Interviewer: What surface does this antibody Fv cover on its target, a DUF6970 domain-containing protein from Dokdonella?

Designer: Mostly loops, where exposed backbone and charged side chains sit beside a few hydrophobic ones. All structures and binding outcomes here are computed estimates, and none has been measured.

Interviewer: The target sequence is MKPAMTLATLFAAILAGPSACATNRPMQAEWVAQMIARFEAEPVANPPRRILRYRYRDQFVYYVPPSCCDQPSTLYDAKGKVLCAPDGGLTGRGDGRCTDFREKRSNESLVWSDVRKR

The starting heavy and light chains, each numbered sequentially, are VH: QVQLVQSGAEVKKPGSSVKVSCKASGYIFFFYFLHWVRQAPGQGLEWMGWINQFFGAVQYNEKFKGRVTITADKSTSTAYMELSSLRSEDTAVYYCAREYKRSLYWGQGTTVTVSS VL: DIQMTQSPSSLSASVGDRVTITCKASQNIYNRLAWYQQKPGKAPKSLISSTSNLQSGVPSRFSGSGSGTDFTLTISSLQPEDFATYFCQQAYFPPLTFGQGTKVEIK

Here is the predicted structure of the unmutated complex.
Amino acid sequence: MKPAMTLATLFAAILAGPSACATNRPMQAEWVAQMIARFEAEPVANPPRRILRYRYRDQFVYYVPPSCCDQPSTLYDAKGKVLCAPDGGLTGRGDGRCTDFREKRSNESLVWSDVRKR
Amino acid sequence: QVQLVQSGAEVKKPGSSVKVSCKASGYIFFFYFLHWVRQAPGQGLEWMGWINQFFGAVQYNEKFKGRVTITADKSTSTAYMELSSLRSEDTAVYYCAREYKRSLYWGQGTTVTVSS
Amino acid sequence: DIQMTQSPSSLSASVGDRVTITCKASQNIYNRLAWYQQKPGKAPKSLISSTSNLQSGVPSRFSGSGSGTDFTLTISSLQPEDFATYFCQQAYFPPLTFGQGTKVEIK
Repeated sequence: MKPAMTLATLFAAILAGPSACATNRPMQAEWVAQMIARFEAEPVANPPRRILRYRYRDQFVYYVPPSCCDQPSTLYDAKGKVLCAPDGGLTGRGDGRCTDFREKRSNESLVWSDVRKR
Repeated sequence: QVQLVQSGAEVKKPGSSVKVSCKASGYIFFFYFLHWVRQAPGQGLEWMGWINQFFGAVQYNEKFKGRVTITADKSTSTAYMELSSLRSEDTAVYYCAREYKRSLYWGQGTTVTVSS
Repeated sequence: DIQMTQSPSSLSASVGDRVTITCKASQNIYNRLAWYQQKPGKAPKSLISSTSNLQSGVPSRFSGSGSGTDFTLTISSLQPEDFATYFCQQAYFPPLTFGQGTKVEIK
């Protein structure tokens, strides 16, 4: 990082810069933050979108409930790779790859929820 | 309005392949699984498989495993079904269908005729 | 695979008749049963999902009932436009399977 720009913009750097916006969610991987940003760029859903984290199959996983209706849910591993659709969809059991998710998950925590007014 | 528009009719020789397309509009394509179902002349409906378009995961009816490939292109909202090693018994109308309200809502169908 | 068996394979009825079509699953599918209507040369049309949930635009003379393995589609007063083939489908576990169909003919 070159400080040469601070010499030319010394007093501009004192202005209300985006430094407070740089504080983010230190417990979140970059791909999770990107997913949250994508959701925030969309119209607020009904019910509002949210992201939950669990322990499942000896790893942390991220669960995204469907935004509407009979849509399938999505389960991600810690690296942002989709593991399965554990529920929802036509059958209510997603894609059939994680039918034990509700029974075997633990350590639930809320990662993010969309709090915008609908 | 929600629509599933399929590619046109095909006449194929035994041993060849066919690829049917299904263009979705009026809803967010990857929010709902997409199914392929076929119907031979005068016969019932036969489920071929589905795709979770969000990550491309598929599940096939074992009857067709090894000959059917289901794919999707999210950028064009289009699903594809390819059936290889065609036989005369594969002569049928092929439908795509999207999930909605715990049911299937169907495209117009694509007639595939396999004859020598 | 879950086998779906419809009865009867075909029937003839008069306008105004009550028509009943049955569908049996080879194992418990709870309420995960859908009904479709198909007219000649047309794609199937969704009638009922989850055993009894009438789909939008479907006339109220159509109703569904049952649970577990035994399911029924009823048309309370048959109309000329109800000439079609009717299919049940289990939506419980892949491969998703259909009944063989019931052809309803108007006398």

That design is our first template, the one to beat. Would a mutant with heavy Phe31 to Leu and heavy Glu99 to Arg be predicted to bind less well?

Designer: Yes, less well, so the template stays. Heavy Phe31 rests against target Gln71, while heavy Glu99 touches target Leu90 and hydrogen-bonds to its backbone. The mutant has no reliable pose. It shrinks one side chain and reverses the charge of another, and either could be responsible.

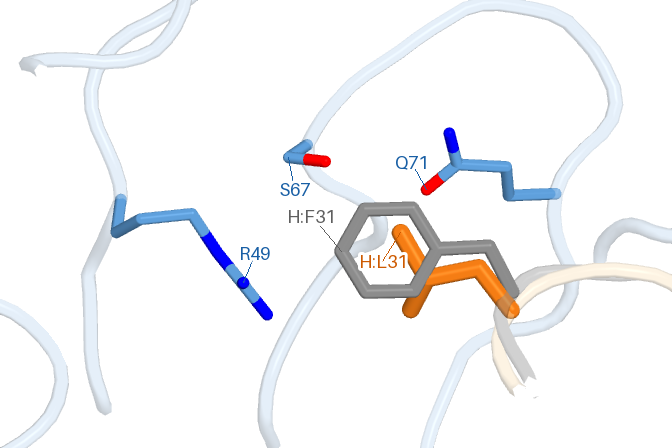
Heavy Phe31 to Leu, overlaid on the template's pose near target Arg49, Ser67 and Gln71, with the old side chain gray, the new one orange and target residues blue. Only one of the repeated predictions is pictured each time, with dashes for its possible hydrogen bonds; some don't hold up in repeat predictions, and the text doesn't count them.

Interviewer: Would you expect heavy Arg102 to Tyr to loosen the hold?

Designer: No, it is predicted to tighten it, and this mutant becomes the template. The arginine, in CDR-H3, forms a salt bridge with target Asp70. The tyrosine instead lies against Asp70 and hydrogen-bonds to it through its own backbone. Elsewhere, heavy Phe55 reaches target Leu83, heavy Leu104 meets target Leu90, and light Tyr92 gains a hydrogen bond to target Arg93. A broad ring may seat the loop better than a flexible charged chain.

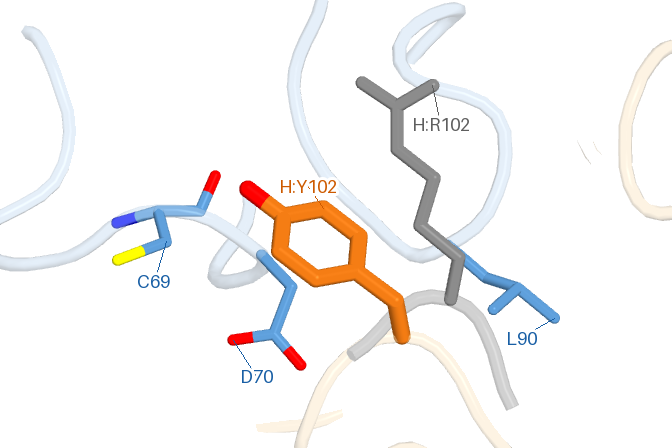
Heavy Arg102 to Tyr, with target Cys69, Asp70 and Leu90.

Interviewer: If the template acquires heavy Phe31 to Tyr and light Ala91 to Ile, which way does predicted binding move?

Designer: Sharply downward, so neither is kept. One swap adds a hydroxyl to the ring on target Gln71, and the other enlarges a small side chain against target Leu90. Crowding is plausible, but without a trustworthy pose I can't say where.

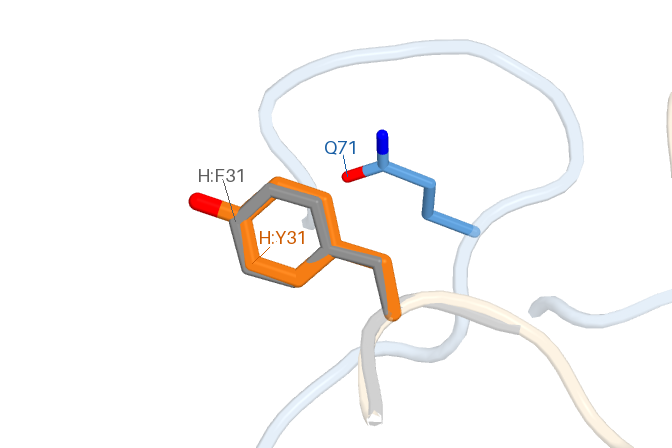
Heavy Phe31 to Tyr, overlaid on the template's pose beside target Gln71.

Interviewer: With heavy Glu99 to Leu and light Phe93 to Glu, is the modelled hold any different?

Designer: Yes, it is far weaker, and the template stands. Leucine cannot make the glutamate's hydrogen bond to the backbone of target Leu90. Light Phe93 lies along target Arg93, where an acid might seem a natural partner, but no convincing complex emerges and the two effects can't be separated.

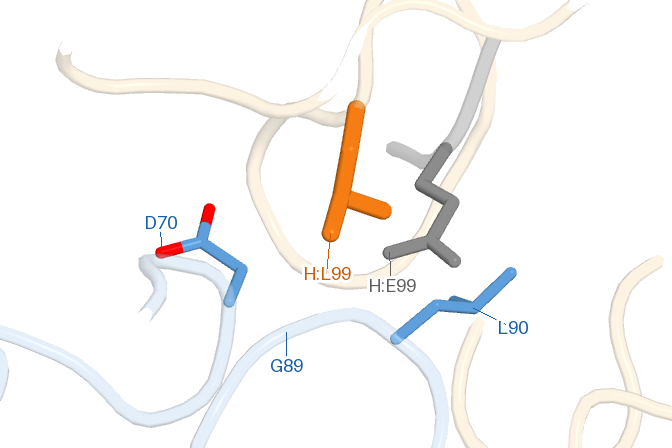
Heavy Glu99 to Leu, with target Asp70, Gly89 and Leu90.

Interviewer: Would skipping heavy Tyr32 to Met with heavy Leu104 to Ile mean missing a better predicted binder?

Designer: No, drop it; predicted binding falls steeply. Heavy Tyr32 both presses on target Gln71 and hydrogen-bonds to it, which methionine is poorly equipped to copy. Isoleucine changes the branching at heavy 104, against target Leu90. The pose becomes uncertain, and either swap may contribute.

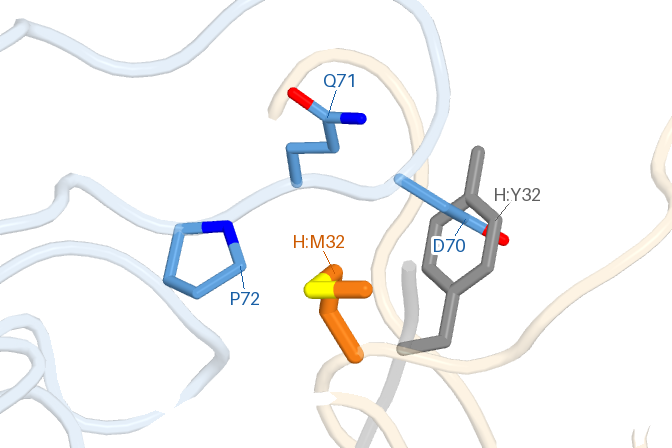
Heavy Tyr32 to Met, with target Asp70, Gln71 and Pro72.

Interviewer: Is heavy Glu99 to Gln, alone, predicted to be worse than the template?

Designer: Yes, far worse, with no dependable pose, so glutamate stays. Glutamine has nearly the same shape and could still hydrogen-bond to the backbone of target Leu90, but it is neutral. I infer that the carboxylate itself matters, which also fits the mutants carrying arginine or leucine here.

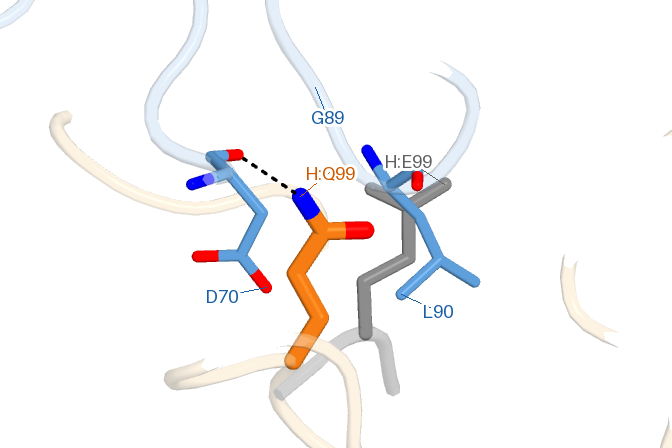
Heavy Glu99 to Gln, with target Asp70, Gly89 and Leu90.

Interviewer: Would heavy Tyr102 to Asp with heavy Ser103 to Phe be expected to bind less well?

Designer: Yes, much less well, and both are discarded. Aspartate replaces the ring on target Asp70 with a like charge, while phenylalanine adds bulk where serine only grazes target Leu90. Repulsion and crowding are both possible, but the model gives no firm placement to check.

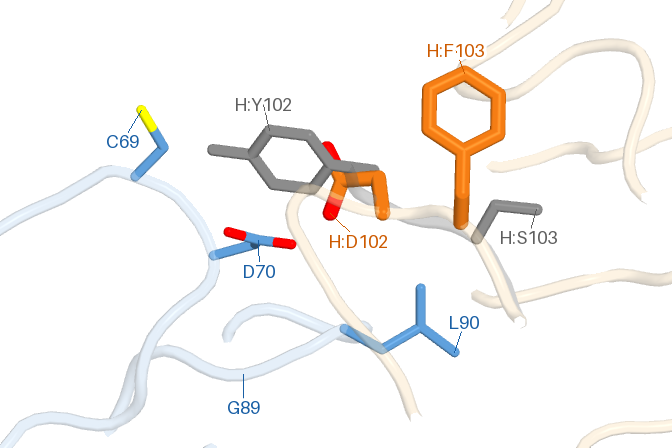
Heavy Tyr102 to Asp and heavy Ser103 to Phe, overlaid on the template's pose near target Cys69, Asp70, Gly89 and Leu90.

Interviewer: Would you expect heavy Tyr102 to Ser to loosen the hold?

Designer: Yes, greatly in the prediction, so tyrosine remains. Serine keeps a hydroxyl and the backbone that bonds to target Asp70, yet no credible pose survives. The ring's packing probably matters. Arginine, also large, supports a pose here, whereas neither mutant with a short side chain does.

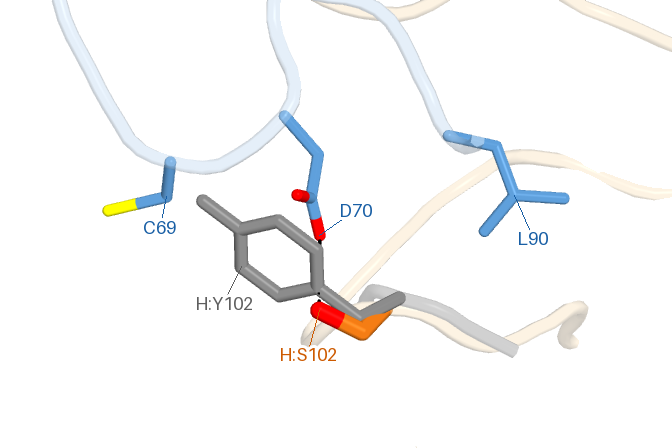
Heavy Tyr102 to Ser, with target Cys69, Asp70 and Leu90.

Interviewer: Suppose the template takes light Arg32 to Lys. Where does predicted binding go?

Designer: Probably nowhere, and the template is unchanged. The arginine, in CDR-L1, hydrogen-bonds to the backbone of target Leu90 and Thr91. Lysine only brushes Thr91, and light Leu96 loses its contact with that residue too. Those interactions seem dispensable, at least while the positive charge remains.

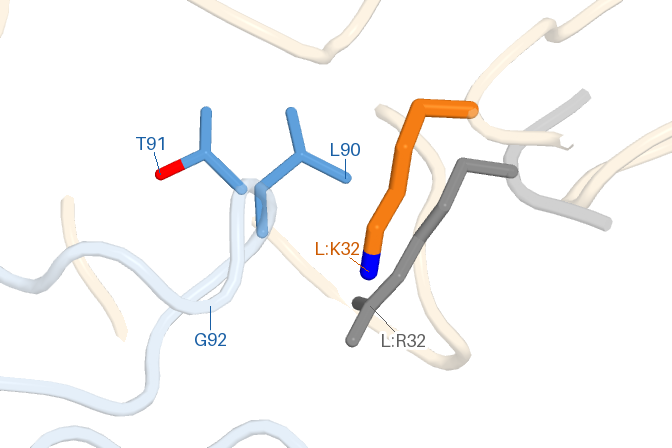
Light Arg32 to Lys, with target Leu90, Thr91 and Gly92.

Interviewer: If we swap heavy Tyr32 to Thr, does the modelled hold change?

Designer: Yes, it weakens severely, so we keep tyrosine. Threonine has a hydroxyl but is probably too short to reproduce the packing and hydrogen bond with target Gln71. As with the methionine mutant, no reliable complex forms, and this time the swap at heavy 32 suffices alone.

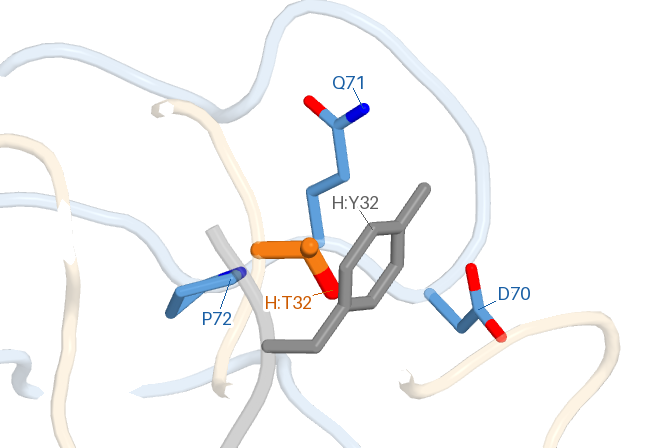
Heavy Tyr32 to Thr, with target Asp70, Gln71 and Pro72.

Interviewer: Would passing over light Tyr92 to Phe cost us a better predicted binder?

Designer: No, leave it out; it is predicted to be far worse. This CDR-L3 tyrosine lies against target Arg93 and hydrogen-bonds to it through both backbone and side chain. Phenylalanine lacks only the hydroxyl, which suggests that group is important, though the mutant's pose is too uncertain to show how.

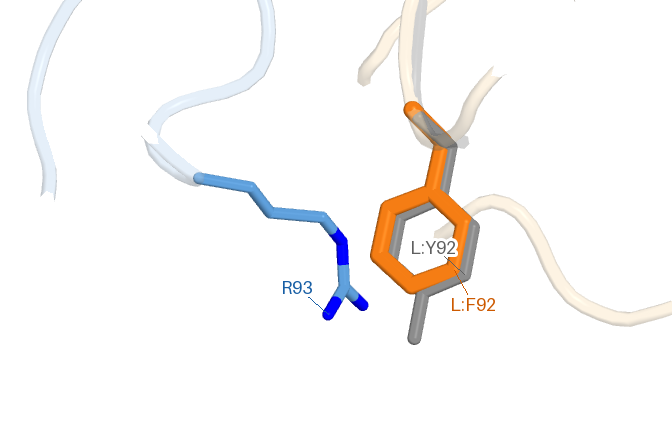
Light Tyr92 to Phe, overlaid on the template's pose beside target Arg93.

Interviewer: Is heavy Phe54 to Ile with light Phe93 to Ile a worse binder in the prediction?

Designer: No, it is better, and it becomes the template. In CDR-H2, heavy Phe54 touches target Thr74 and Val82, while isoleucine keeps only Val82. At light 93, isoleucine lies on target Arg93 as the ring does. Neither site seems to need an aromatic, but the contacts don't explain the gain, and neither swap can take the credit alone.

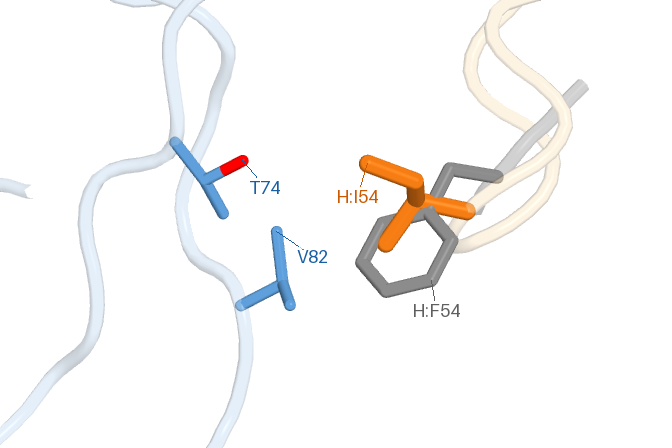
Heavy Phe54 to Ile, with target Thr74 and Val82.

Interviewer: Would heavy Glu99 to Asp be predicted to bind less well?

Designer: No, about as well, so glutamate stays. It sits close to the like charge of target Asp70. Aspartate avoids that, keeps the packing and backbone bond with target Leu90, and adds contact with Gly89. Heavy Phe33 also reaches target Ala85, but heavy Tyr102 loses its backbone bond to Asp70, and light Arg32 its bond to Leu90. The changes may cancel. Of the replacements tried here, only the acid holds up.

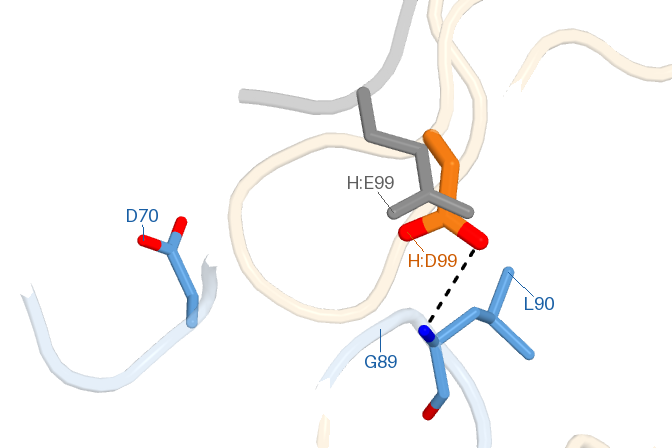
Heavy Glu99 to Asp, with target Asp70, Gly89 and Leu90.

Interviewer: Would you expect heavy Phe55 to Thr to loosen the hold?

Designer: No, the predicted hold is much tighter, making this the template. The ring lies across target Val82, Leu83, Cys84 and Arg97. Threonine still touches Val82 and Cys84, hydrogen-bonds to target Asp95, and bonds to Arg97 through its own backbone. Heavy Asn52, Ala57 and Gln59 also gain contact with Asp95. A small polar side chain apparently lets CDR-H2 close around that acid.

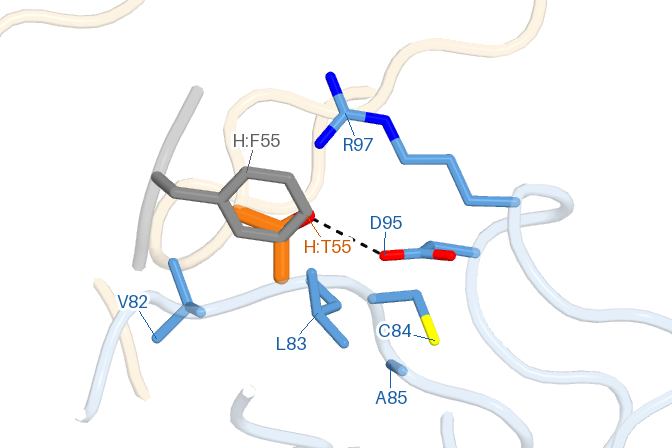
Heavy Phe55 to Thr, with target Val82, Leu83, Cys84, Ala85, Asp95 and Arg97.

Interviewer: If the template acquires heavy Ala57 to Trp, which way does predicted binding move?

Designer: Downward, so alanine stays. Tryptophan touches the same target residues, Asp95 and Arg97, and heavy Trp50 gains contact with Asp95. However, heavy Asn52 stops packing on Asp95, and heavy Thr55 loses both its hydrogen bond there and its contact with target Cys84. The bulk probably pushes these neighbors out of place.

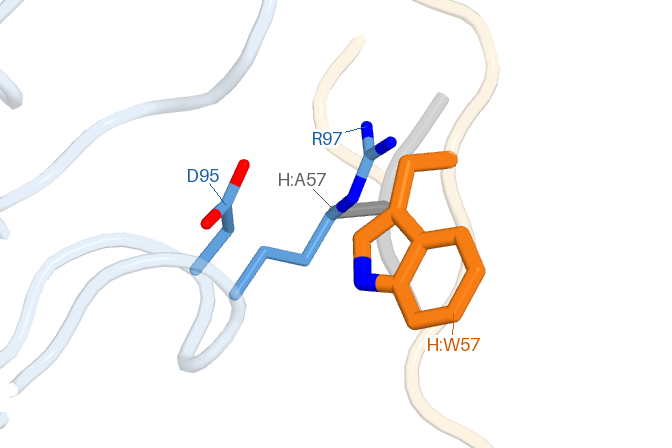
Heavy Ala57 to Trp, with target Asp95 and Arg97.

Interviewer: With light Ala91 to Thr, is the modelled hold any different?

Designer: Not really, and the template stays. Threonine rests on target Leu90 as alanine does, while heavy Gln59 loses contact with target Asp95. There seems to be room for a slightly larger residue, with no net benefit.

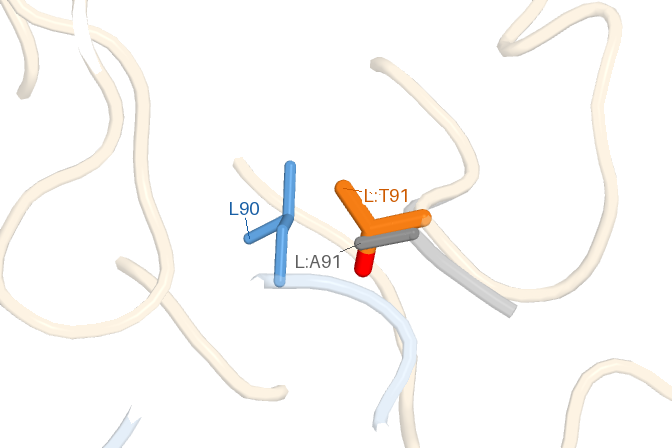
Light Ala91 to Thr, with target Leu90.

Interviewer: Which design is best overall?

Designer: The one carrying heavy Phe54 to Ile, Phe55 to Thr and Arg102 to Tyr, plus light Phe93 to Ile. It has a confidently modelled interface and is predicted to bind far better than the start.

Its sequences are VH: QVQLVQSGAEVKKPGSSVKVSCKASGYIFFFYFLHWVRQAPGQGLEWMGWINQITGAVQYNEKFKGRVTITADKSTSTAYMELSSLRSEDTAVYYCAREYKYSLYWGQGTTVTVSS VL: DIQMTQSPSSLSASVGDRVTITCKASQNIYNRLAWYQQKPGKAPKSLISSTSNLQSGVPSRFSGSGSGTDFTLTISSLQPEDFATYFCQQAYIPPLTFGQGTKVEIK

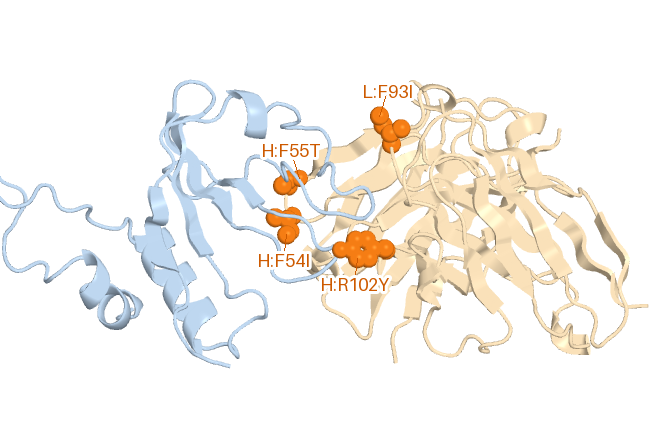
The whole final complex, with the target pale blue, the binder pale orange and side chains that differ from the start as orange spheres.

Interviewer: What does this target want from a binder?

Designer: The predictions favor tyrosines at heavy 32 against target Gln71, heavy 102 against target Cys69 and Asp70, and light 92 against target Arg93. They favor an acid at heavy 99, bonding to the backbone of target Leu90. Around target Asp95 and Arg97, they prefer a small polar residue at heavy 55 and a small neighbor at heavy 57. Isoleucines serve at heavy 54 and light 93, while light 32 tolerates lysine and light 91 threonine.

They argue against shortening the heavy-chain tyrosines, removing the hydroxyl at light 92, neutralizing heavy 99, or crowding target Asp95 with large rings.